Mutations in a minibinder against a Catalimonadaceae DUF2383 protein

The target was a DUF2383 domain-containing protein from Catalimonadaceae, possibly a single domain of it.

Target sequence: MTTNQDNIKLLEKIYGRTLKASETYRNASKNVHNRPLTLFFEKAAVSHEKFAEELKNELSQMGSNVSKKSSLNISTDNFWSDFASIIVRRNESAMLKNCLKAEEKAVVLYDEAVESNDIEGRIKEKIRGQRDYAKSLSAEVSSLEKQYASD

Starting binder sequence: SSEDEVDDQFQSIVERLRRKLVSAGNYDLLMRLLDRMLRVAIRYARRSGEDDFEEFIAELEAIYDEAP

Predicted starting complex, target first:
Amino acid sequence: MTTNQDNIKLLEKIYGRTLKASETYRNASKNVHNRPLTLFFEKAAVSHEKFAEELKNELSQMGSNVSKKSSLNISTDNFWSDFASIIVRRNESAMLKNCLKAEEKAVVLYDEAVESNDIEGRIKEKIRGQRDYAKSLSAEVSSLEKQYASD
Amino acid sequence: SSEDEVDDQFQSIVERLRRKLVSAGNYDLLMRLLDRMLRVAIRYARRSGEDDFEEFIAELEAIYDEAP
Repeated sequence: MTTNQDNIKLLEKIYGRTLKASETYRNASKNVHNRPLTLFFEKAAVSHEKFAEELKNELSQMGSNVSKKSSLNISTDNFWSDFASIIVRRNESAMLKNCLKAEEKAVVLYDEAVESNDIEGRIKEKIRGQRDYAKSLSAEVSSLEKQYASD
Repeated sequence: SSEDEVDDQFQSIVERLRRKLVSAGNYDLLMRLLDRMLRVAIRYARRSGEDDFEEFIAELEAIYDEAP
């Protein structure tokens, strides 16, 4: 197996987790009754949709064709169970905690890609930018989650 | 309910903005305009009085109208 095949698989995993984070934020946006939080979640969803499109374009140039449908099937059952609990309670802290879990799973893979010596420098700098944004957002979501949890 | 209709107007503006700018590939403008809508929403969340909703929606529609 070549190093390029390992890099493609890692980027495909990042694409899937980035789409999952985007979907999680979008669902939170649709189900919170706090209009500032709705817009915060929508902005977060859009940023990760942008990241996923960038990764899809890079993967296409590397000979991989990913799709939303294929990537979403990986964790759908667990996601809906957790999210259904949040929707019923309409709890901002629980929604933020769910978004944080999805973001942290993506960040783990972003960190792995940034530390790889085998990823091309241009692609690595794009990955680093996405990772830095995701880490900053993760910290912001964590701070908001703690704020709402104290209520 | 009428509360659901009010929330539908808010959600419709946000969804329309997303569809318009994502289809144009203009993610940066979308994030900027969502940030402006967020600041409007924070300002209105600090006010009292439910009769402000029409004004809130008008401000959001004005931001939406800036999208090409």

All structures and effects reported here were computed by structure prediction and comparison of the modelled interfaces, not measured.

Step 1 mutated binder leucine 34 to lysine. This helix 2 residue had packed against target Glu42, Lys43 and Val46. The prediction was that recognition of the target would deteriorate sharply, and the starting design remained the incumbent. No reliable complex emerged. Lysine probably made a poor partner for the nonpolar Val46 and brought a positive charge near Lys43.

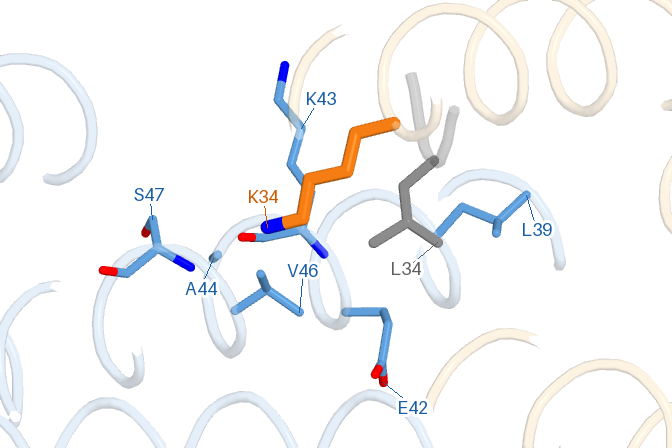
Leucine 34 to lysine, overlaid on the earlier pose near target Glu42, Lys43 and Val46, with the old side chain gray, the new one orange and target residues blue. Each close-up shows one of several predicted models, with close polar atoms joined by dashes; a bond that most other predictions lack is treated as absent in the text.

Step 2 combined phenylalanine 10 to aspartate with tyrosine 27 to glutamine. Phe10, in helix 1, had rested on target Arg35, Thr38 and Leu39, and Tyr27, in helix 2, on target Glu49 and Lys50. The mutations rendered the binder far less potent in the model and were dropped. The binding mode became uncertain. Losing either ring could have been responsible.

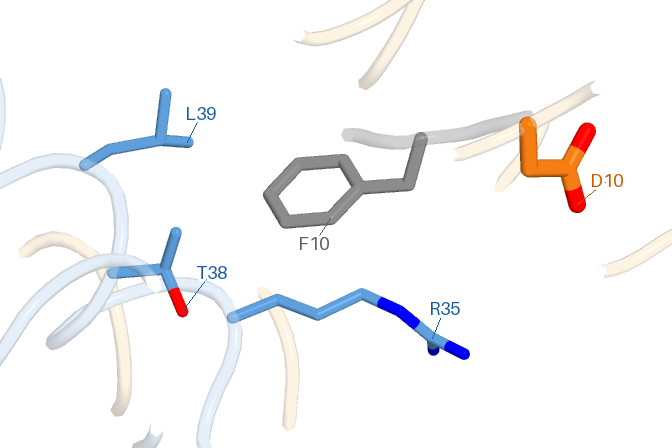
Phenylalanine 10 to aspartate, overlaid on the earlier pose beside target Arg35, Thr38 and Leu39.

Step 3 changed alanine 41 to glutamate in helix 2, where the methyl group had touched target Arg35 and Pro36. Set against the incumbent, the variant was a much weaker predicted binder and was rejected. Glu41 formed a salt bridge with Arg35 and reached target Leu39, but binder Ile42 lost Pro36 and binder Phe56 lost Arg35. The larger side chain apparently disrupted a close fit that was worth more than the new ion pair.

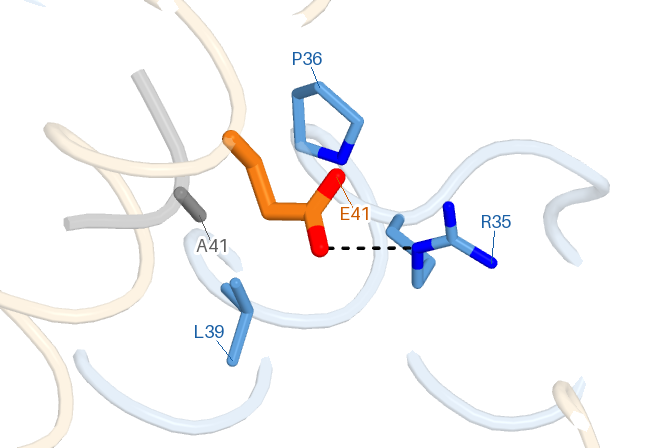
Alanine 41 to glutamate beside target Arg35, Pro36 and Leu39, with the old binder overlaid on the new pose.

Step 4 made two changes, glutamine 11 to leucine and methionine 37 to valine. Gln11, in helix 1, had grazed target Ser29 and Thr38, while Met37, in helix 2, had lain against target Leu39. The computed outcome was a steep decline in binding, and neither was kept. No dependable pose was found. Valine may have been too short to reach Leu39, although its effect was not isolated.

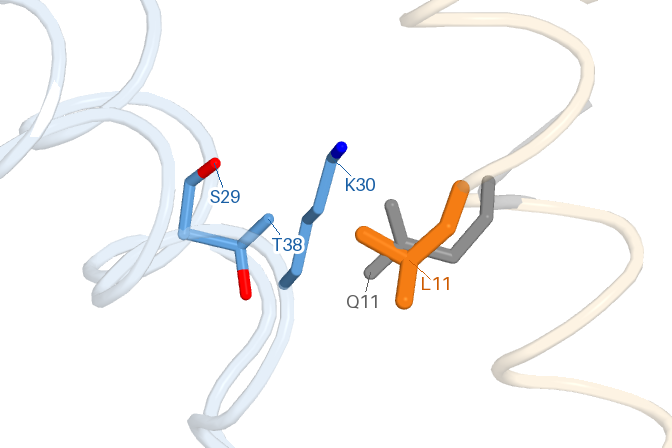
Glutamine 11 to leucine near target Ser29, Lys30 and Thr38.

Step 5 paired tyrosine 27 to glutamate with leucine 34 to lysine, replacing the residues that covered target Glu49 and Lys50 and target Glu42, Lys43 and Val46, respectively. Predicted binding was greatly reduced, and the incumbent stood. The complex could not be modelled with confidence. Lys34 alone had done similar damage, so little could be learned about Glu27.

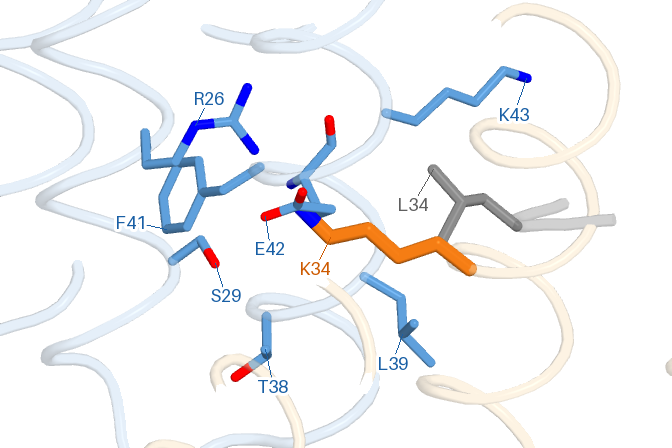
Leucine 34 to lysine, overlaid on the earlier pose near target Leu39, Glu42 and Lys43.

Step 6 introduced glutamine 11 to arginine and aspartate 35 to glutamate. Gln11 had only brushed target Ser29 and Thr38, whereas Asp35, in helix 2, had formed a salt bridge with target Lys43. Recognition was expected to deteriorate severely, and the pair was discarded. The binder had no clear placement. Arginine may have been repelled by target Lys30, or the longer acid may have fitted Lys43 poorly.

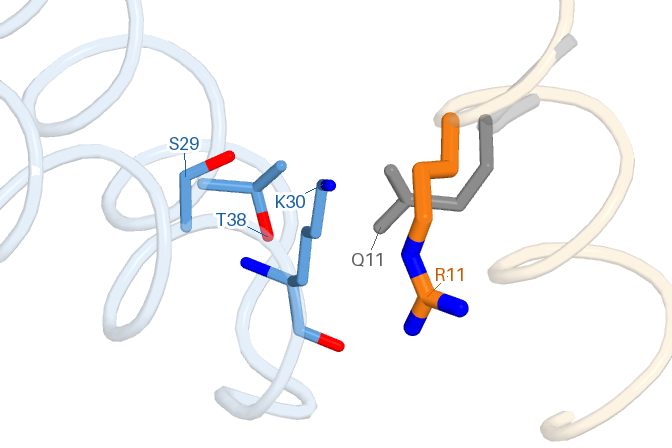
Glutamine 11 to arginine, overlaid on the earlier pose near target Ser29, Lys30 and Thr38.

Step 7 mutated valine 22 to asparagine and leucine 38 to isoleucine. Val22, in helix 1, had made marginal contact with target Glu49, and Leu38, in helix 2, had packed against target Pro36 and Leu39. These mutations made the binder much less potent as modelled and were not retained. No trustworthy pose resulted. Isoleucine branches next to the backbone and may have fitted badly, but asparagine, which favors helices weakly, could also have contributed.

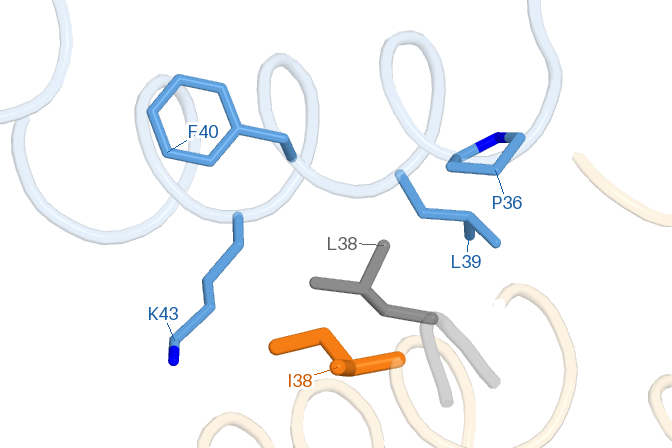
Leucine 38 to isoleucine, overlaid on the earlier pose beside target Pro36, Leu39 and Phe40.

Step 8 changed methionine 31 to glutamate in helix 2. The methionine had contacted target Val46, Ser47 and Tyr133. The variant was a stronger predicted binder than the incumbent and replaced it. Glu31 gave up Val46 and Tyr133 but hydrogen-bonded to Ser47 and formed a salt bridge with target Lys50, packing against both. A carboxylate evidently suited the neighboring hydroxyl and amine better than a nonpolar side chain did.

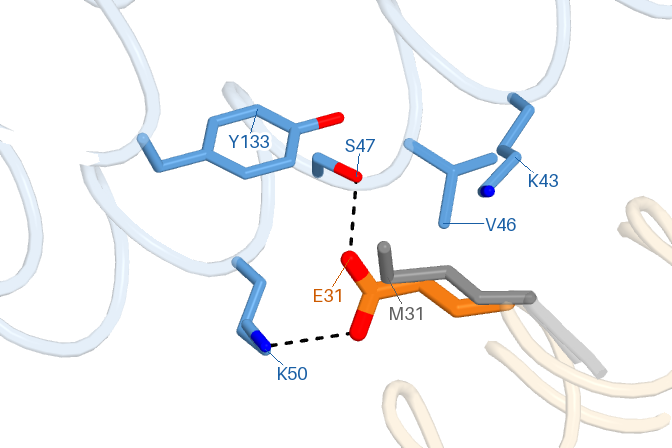
Methionine 31 to glutamate among target Val46, Ser47, Lys50 and Tyr133.

Step 9 made one change to the Glu31 design, leucine 38 to valine. In this background the leucine touched target Pro36, Leu39 and Phe40. The result was a large fall in predicted binding, so leucine stayed. The model gave no credible complex. Shorter and branched near the backbone, valine probably could not fill this nonpolar patch.

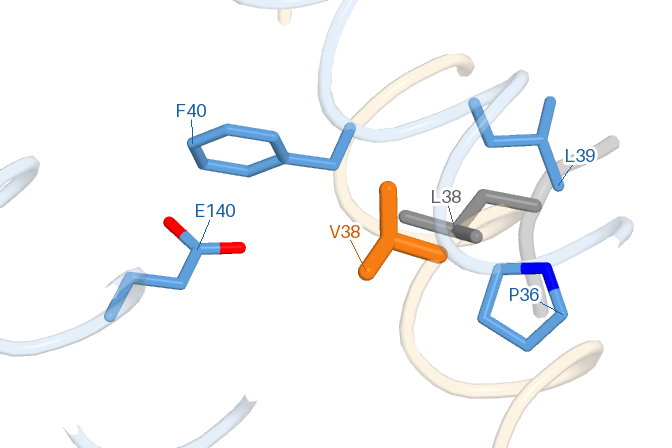
Leucine 38 to valine near target Pro36, Leu39 and Phe40.

Step 10 mutated glutamate 31 to glutamine, at the residue that engaged target Ser47 and Lys50. Computed binding was reduced, and glutamate was retained. Gln31 kept the Ser47 hydrogen bond and touched target Val46, but lost Lys50. Elsewhere, binder Gln11 gained a hydrogen bond to the target's Ser29 backbone and binder Leu38 lost target Phe40. Because the two side chains are similar in size, the comparison suggested that the negative charge mattered.

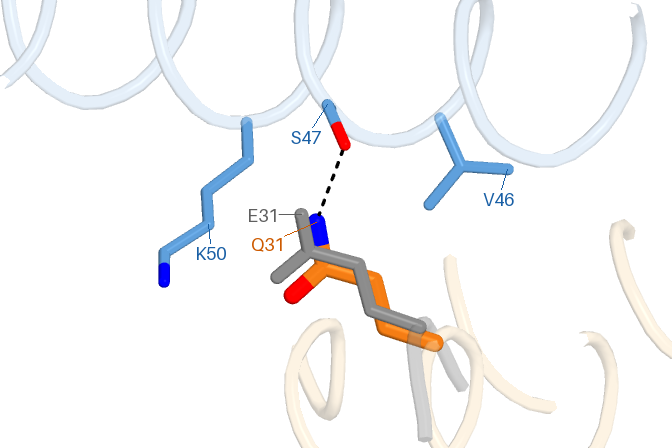
Glutamate 31 to glutamine beside target Val46, Ser47 and Lys50.

Step 11 combined phenylalanine 10 to tyrosine with phenylalanine 53 to methionine. Phe10 had covered target Arg35, Thr38 and Leu39, and Phe53, in helix 3, had also leaned on Arg35. Recognition was predicted to deteriorate greatly, and both were rejected. The pose was unresolved. The added hydroxyl may have lacked room, or methionine may have supported the binder's fold less well.

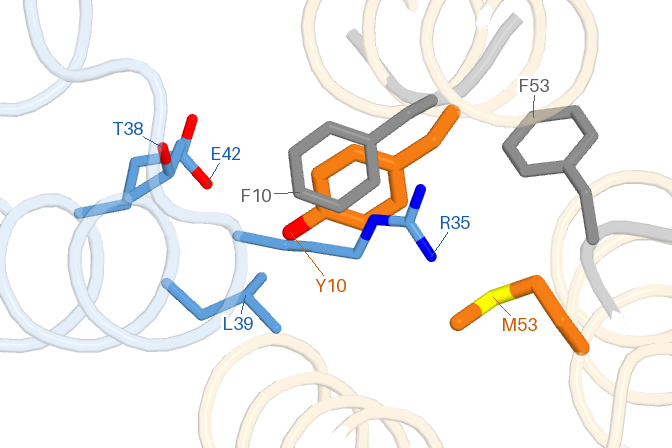
Phenylalanine 10 to tyrosine and phenylalanine 53 to methionine, with target Arg35, Thr38, Leu39 and Glu42.

Step 12 changed phenylalanine 56 to aspartate in helix 3, where the ring had packed against target Arg35. The mutation left the binder far less potent by prediction and was dropped. No convincing complex formed, despite the opposite charges. The ring's bulk probably mattered, whether for contacting arginine or for holding the binder's helices together.

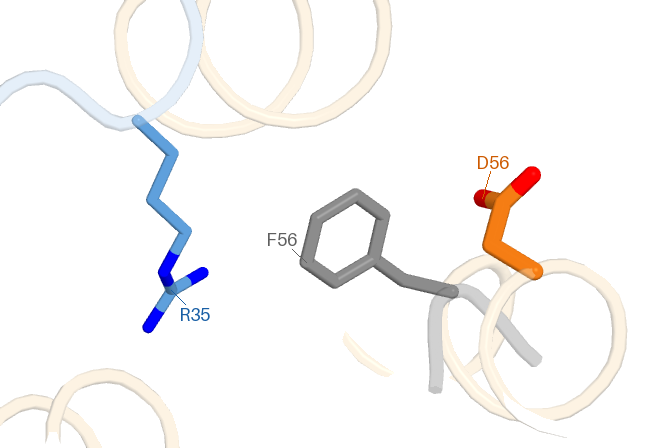
Phenylalanine 56 to aspartate, overlaid on the earlier pose beside target Arg35.

Step 13 mutated tyrosine 27 to phenylalanine. In the incumbent, the tyrosine packed against target Glu49 and Lys50 and hydrogen-bonded to Glu49. The variant was a roughly equivalent binder in the model, and tyrosine was kept. Phe27 preserved the packing without the hydrogen bond. Binder Glu31 shifted its packing from Lys50 to target Lys43, and binder Phe53 lost target Arg35. The hydroxyl therefore appeared dispensable.

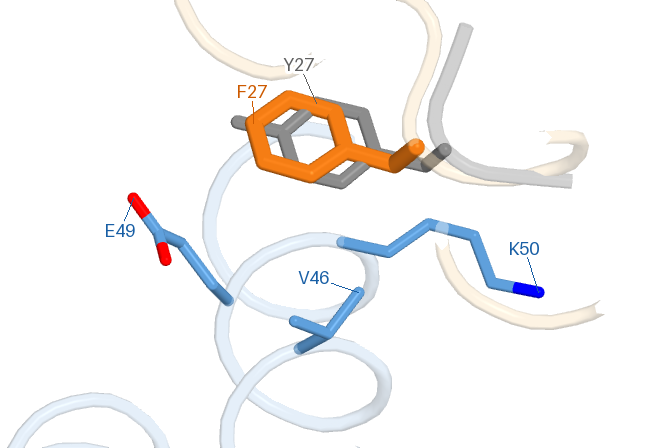
Tyrosine 27 to phenylalanine near target Val46, Glu49 and Lys50.

Step 14 made two changes in helix 1, phenylalanine 10 to aspartate and valine 14 to phenylalanine. The original residues had touched target Arg35, Thr38 and Leu39 and target Glu42, respectively. The predicted outcome was a major decline, and the incumbent was unchanged. The binder could not be placed reliably. As in step 2, aspartate may have suited Leu39 poorly, though crowding by Phe14 was also possible.

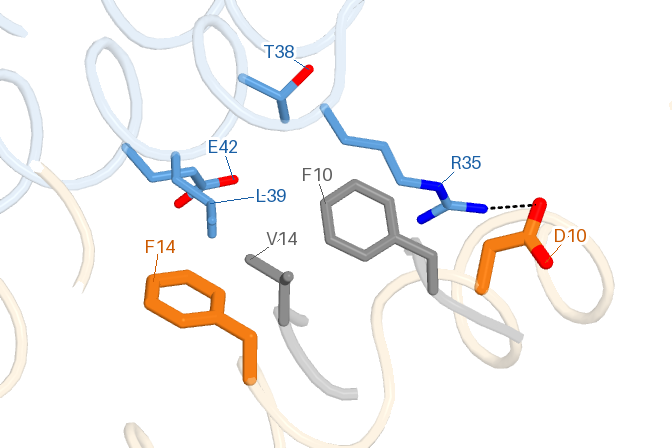
Phenylalanine 10 to aspartate and valine 14 to phenylalanine, with target Arg35, Thr38, Leu39 and Glu42.

Step 15 paired leucine 38 to valine with phenylalanine 56 to arginine. Leu38 had contacted target Pro36, Leu39 and Phe40, and Phe56 target Arg35. Modelled binding was sharply reduced, and neither mutation was carried forward. No well-defined pose remained. Val38 alone could account for this, so any repulsion between the arginines was conjectural.

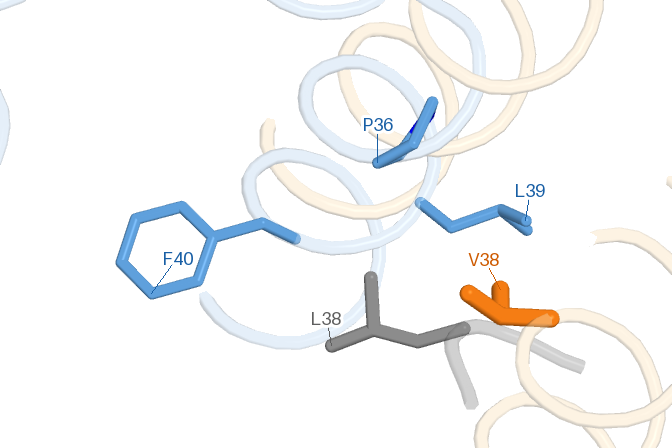
Leucine 38 to valine, overlaid on the earlier pose beside target Pro36, Leu39 and Phe40.

Step 16 changed phenylalanine 56 to tyrosine, again at the ring adjoining target Arg35. Recognition was expected to deteriorate, and phenylalanine stayed. Tyr56 still packed on Arg35, while binder Glu31 lost its packing against target Lys50. The contacts did not clearly explain the decline, but it was milder than with aspartate, consistent with a preference for a ring.

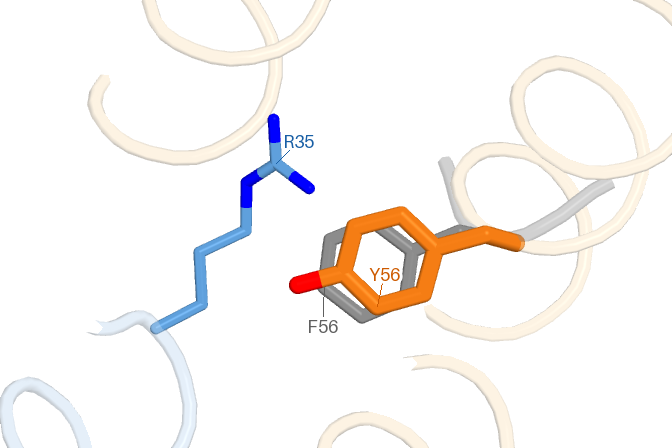
Phenylalanine 56 to tyrosine beside target Arg35.

Step 17 mutated arginine 18 to tyrosine in helix 1. The arginine had packed against the like-charged target Arg26 and formed salt bridges with target Glu42 and Glu49. The mutation made the binder far less potent in the calculation and was rejected. Its position on the target became uncertain. The salt bridges had probably outweighed any repulsion from Arg26.

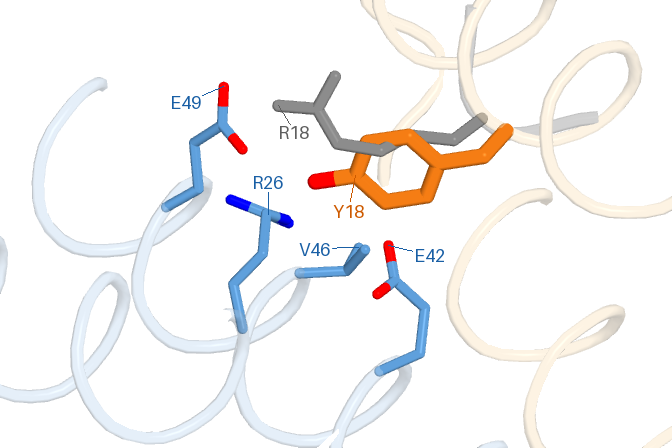
Arginine 18 to tyrosine, overlaid on the earlier pose among target Arg26, Glu42, Val46 and Glu49.

Step 18 combined phenylalanine 10 to methionine with leucine 38 to histidine. Phe10 had rested on target Arg35, Thr38 and Leu39, and Leu38 on target Pro36, Leu39 and Phe40. The variant was a stronger predicted binder and became the incumbent. Both new residues kept those partners, and His38 added a hydrogen bond to the Pro36 backbone. Binder Glu3 gained a backbone hydrogen bond with Arg35, binder Val6 packed against Arg35, and binder Gln11 bonded to the target's Ser29 backbone, while binder Phe53 lost Arg35. Flexible methionine may have let helix 1 settle closer while histidine anchored helix 2, but neither could be credited alone.

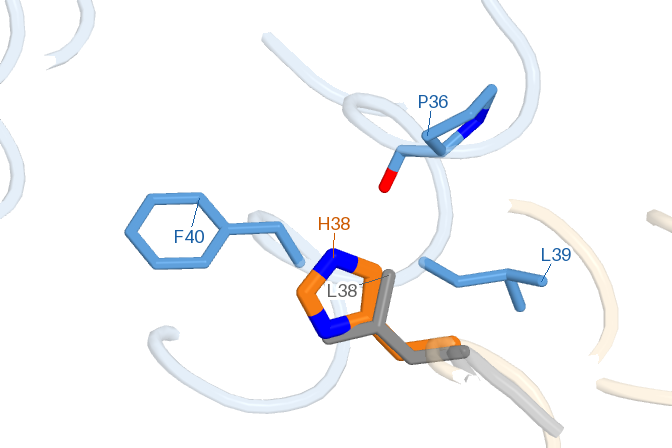
Leucine 38 to histidine beside target Pro36, Leu39 and Phe40.

Step 19 made a single change, phenylalanine 56 to glutamate, at a ring that still contacted target Arg35. The outcome was a large decline in predicted binding, and the mutation was discarded. No reliable complex was obtained. As with aspartate, an opposite charge apparently could not replace aromatic packing.

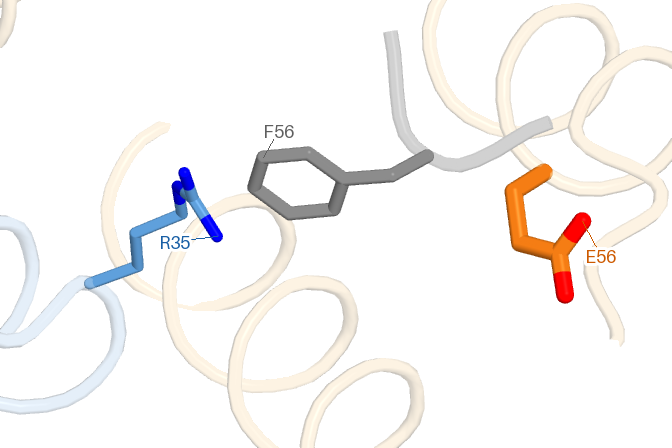
Phenylalanine 56 to glutamate, overlaid on the earlier pose beside target Arg35.

The best design was the incumbent from step 18, carrying methionine 31 to glutamate, phenylalanine 10 to methionine and leucine 38 to histidine. Its interface was modelled with confidence, and it was predicted to bind far better than the starting design.

Final binder sequence: SSEDEVDDQMQSIVERLRRKLVSAGNYDLLERLLDRMHRVAIRYARRSGEDDFEEFIAELEAIYDEAP

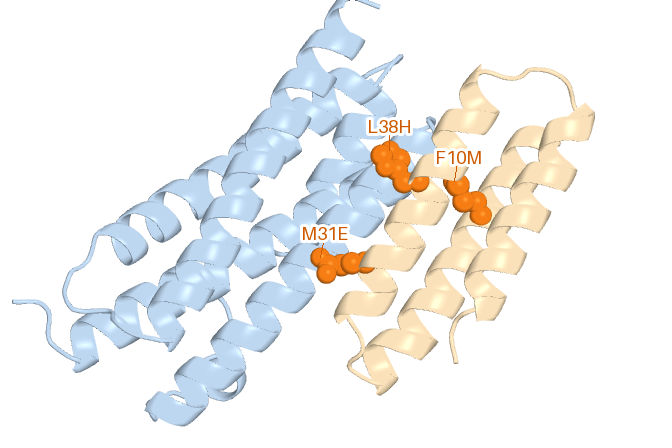
The final complex, with the target pale blue, the binder pale orange and side chains that differ from the start as orange spheres.

Overall, the predictions favored close packing over target Arg35, Pro36, Leu39 and Val46, supported by well-placed charges. On the binder, this meant leucine at 34, a small residue at 41 and phenylalanine at 56, with methionine at 10 and histidine at 38 favored as a pair. Position 27 accepted either tyrosine or phenylalanine. The preferred charges were glutamate at 31, facing target Ser47 and Lys50, and arginine at 18, facing target Glu42 and Glu49. Binder Asp7, Asp28 and Asp35 also paired with target Arg35, Lys50 and Lys43, respectively, but were not tested individually. The predictions argued against lysine at 34, valine at 38, removal of the charge at 18 or 31, and acids at 41 or 56, where proximity to Arg35 did not appear to compensate for disturbed packing.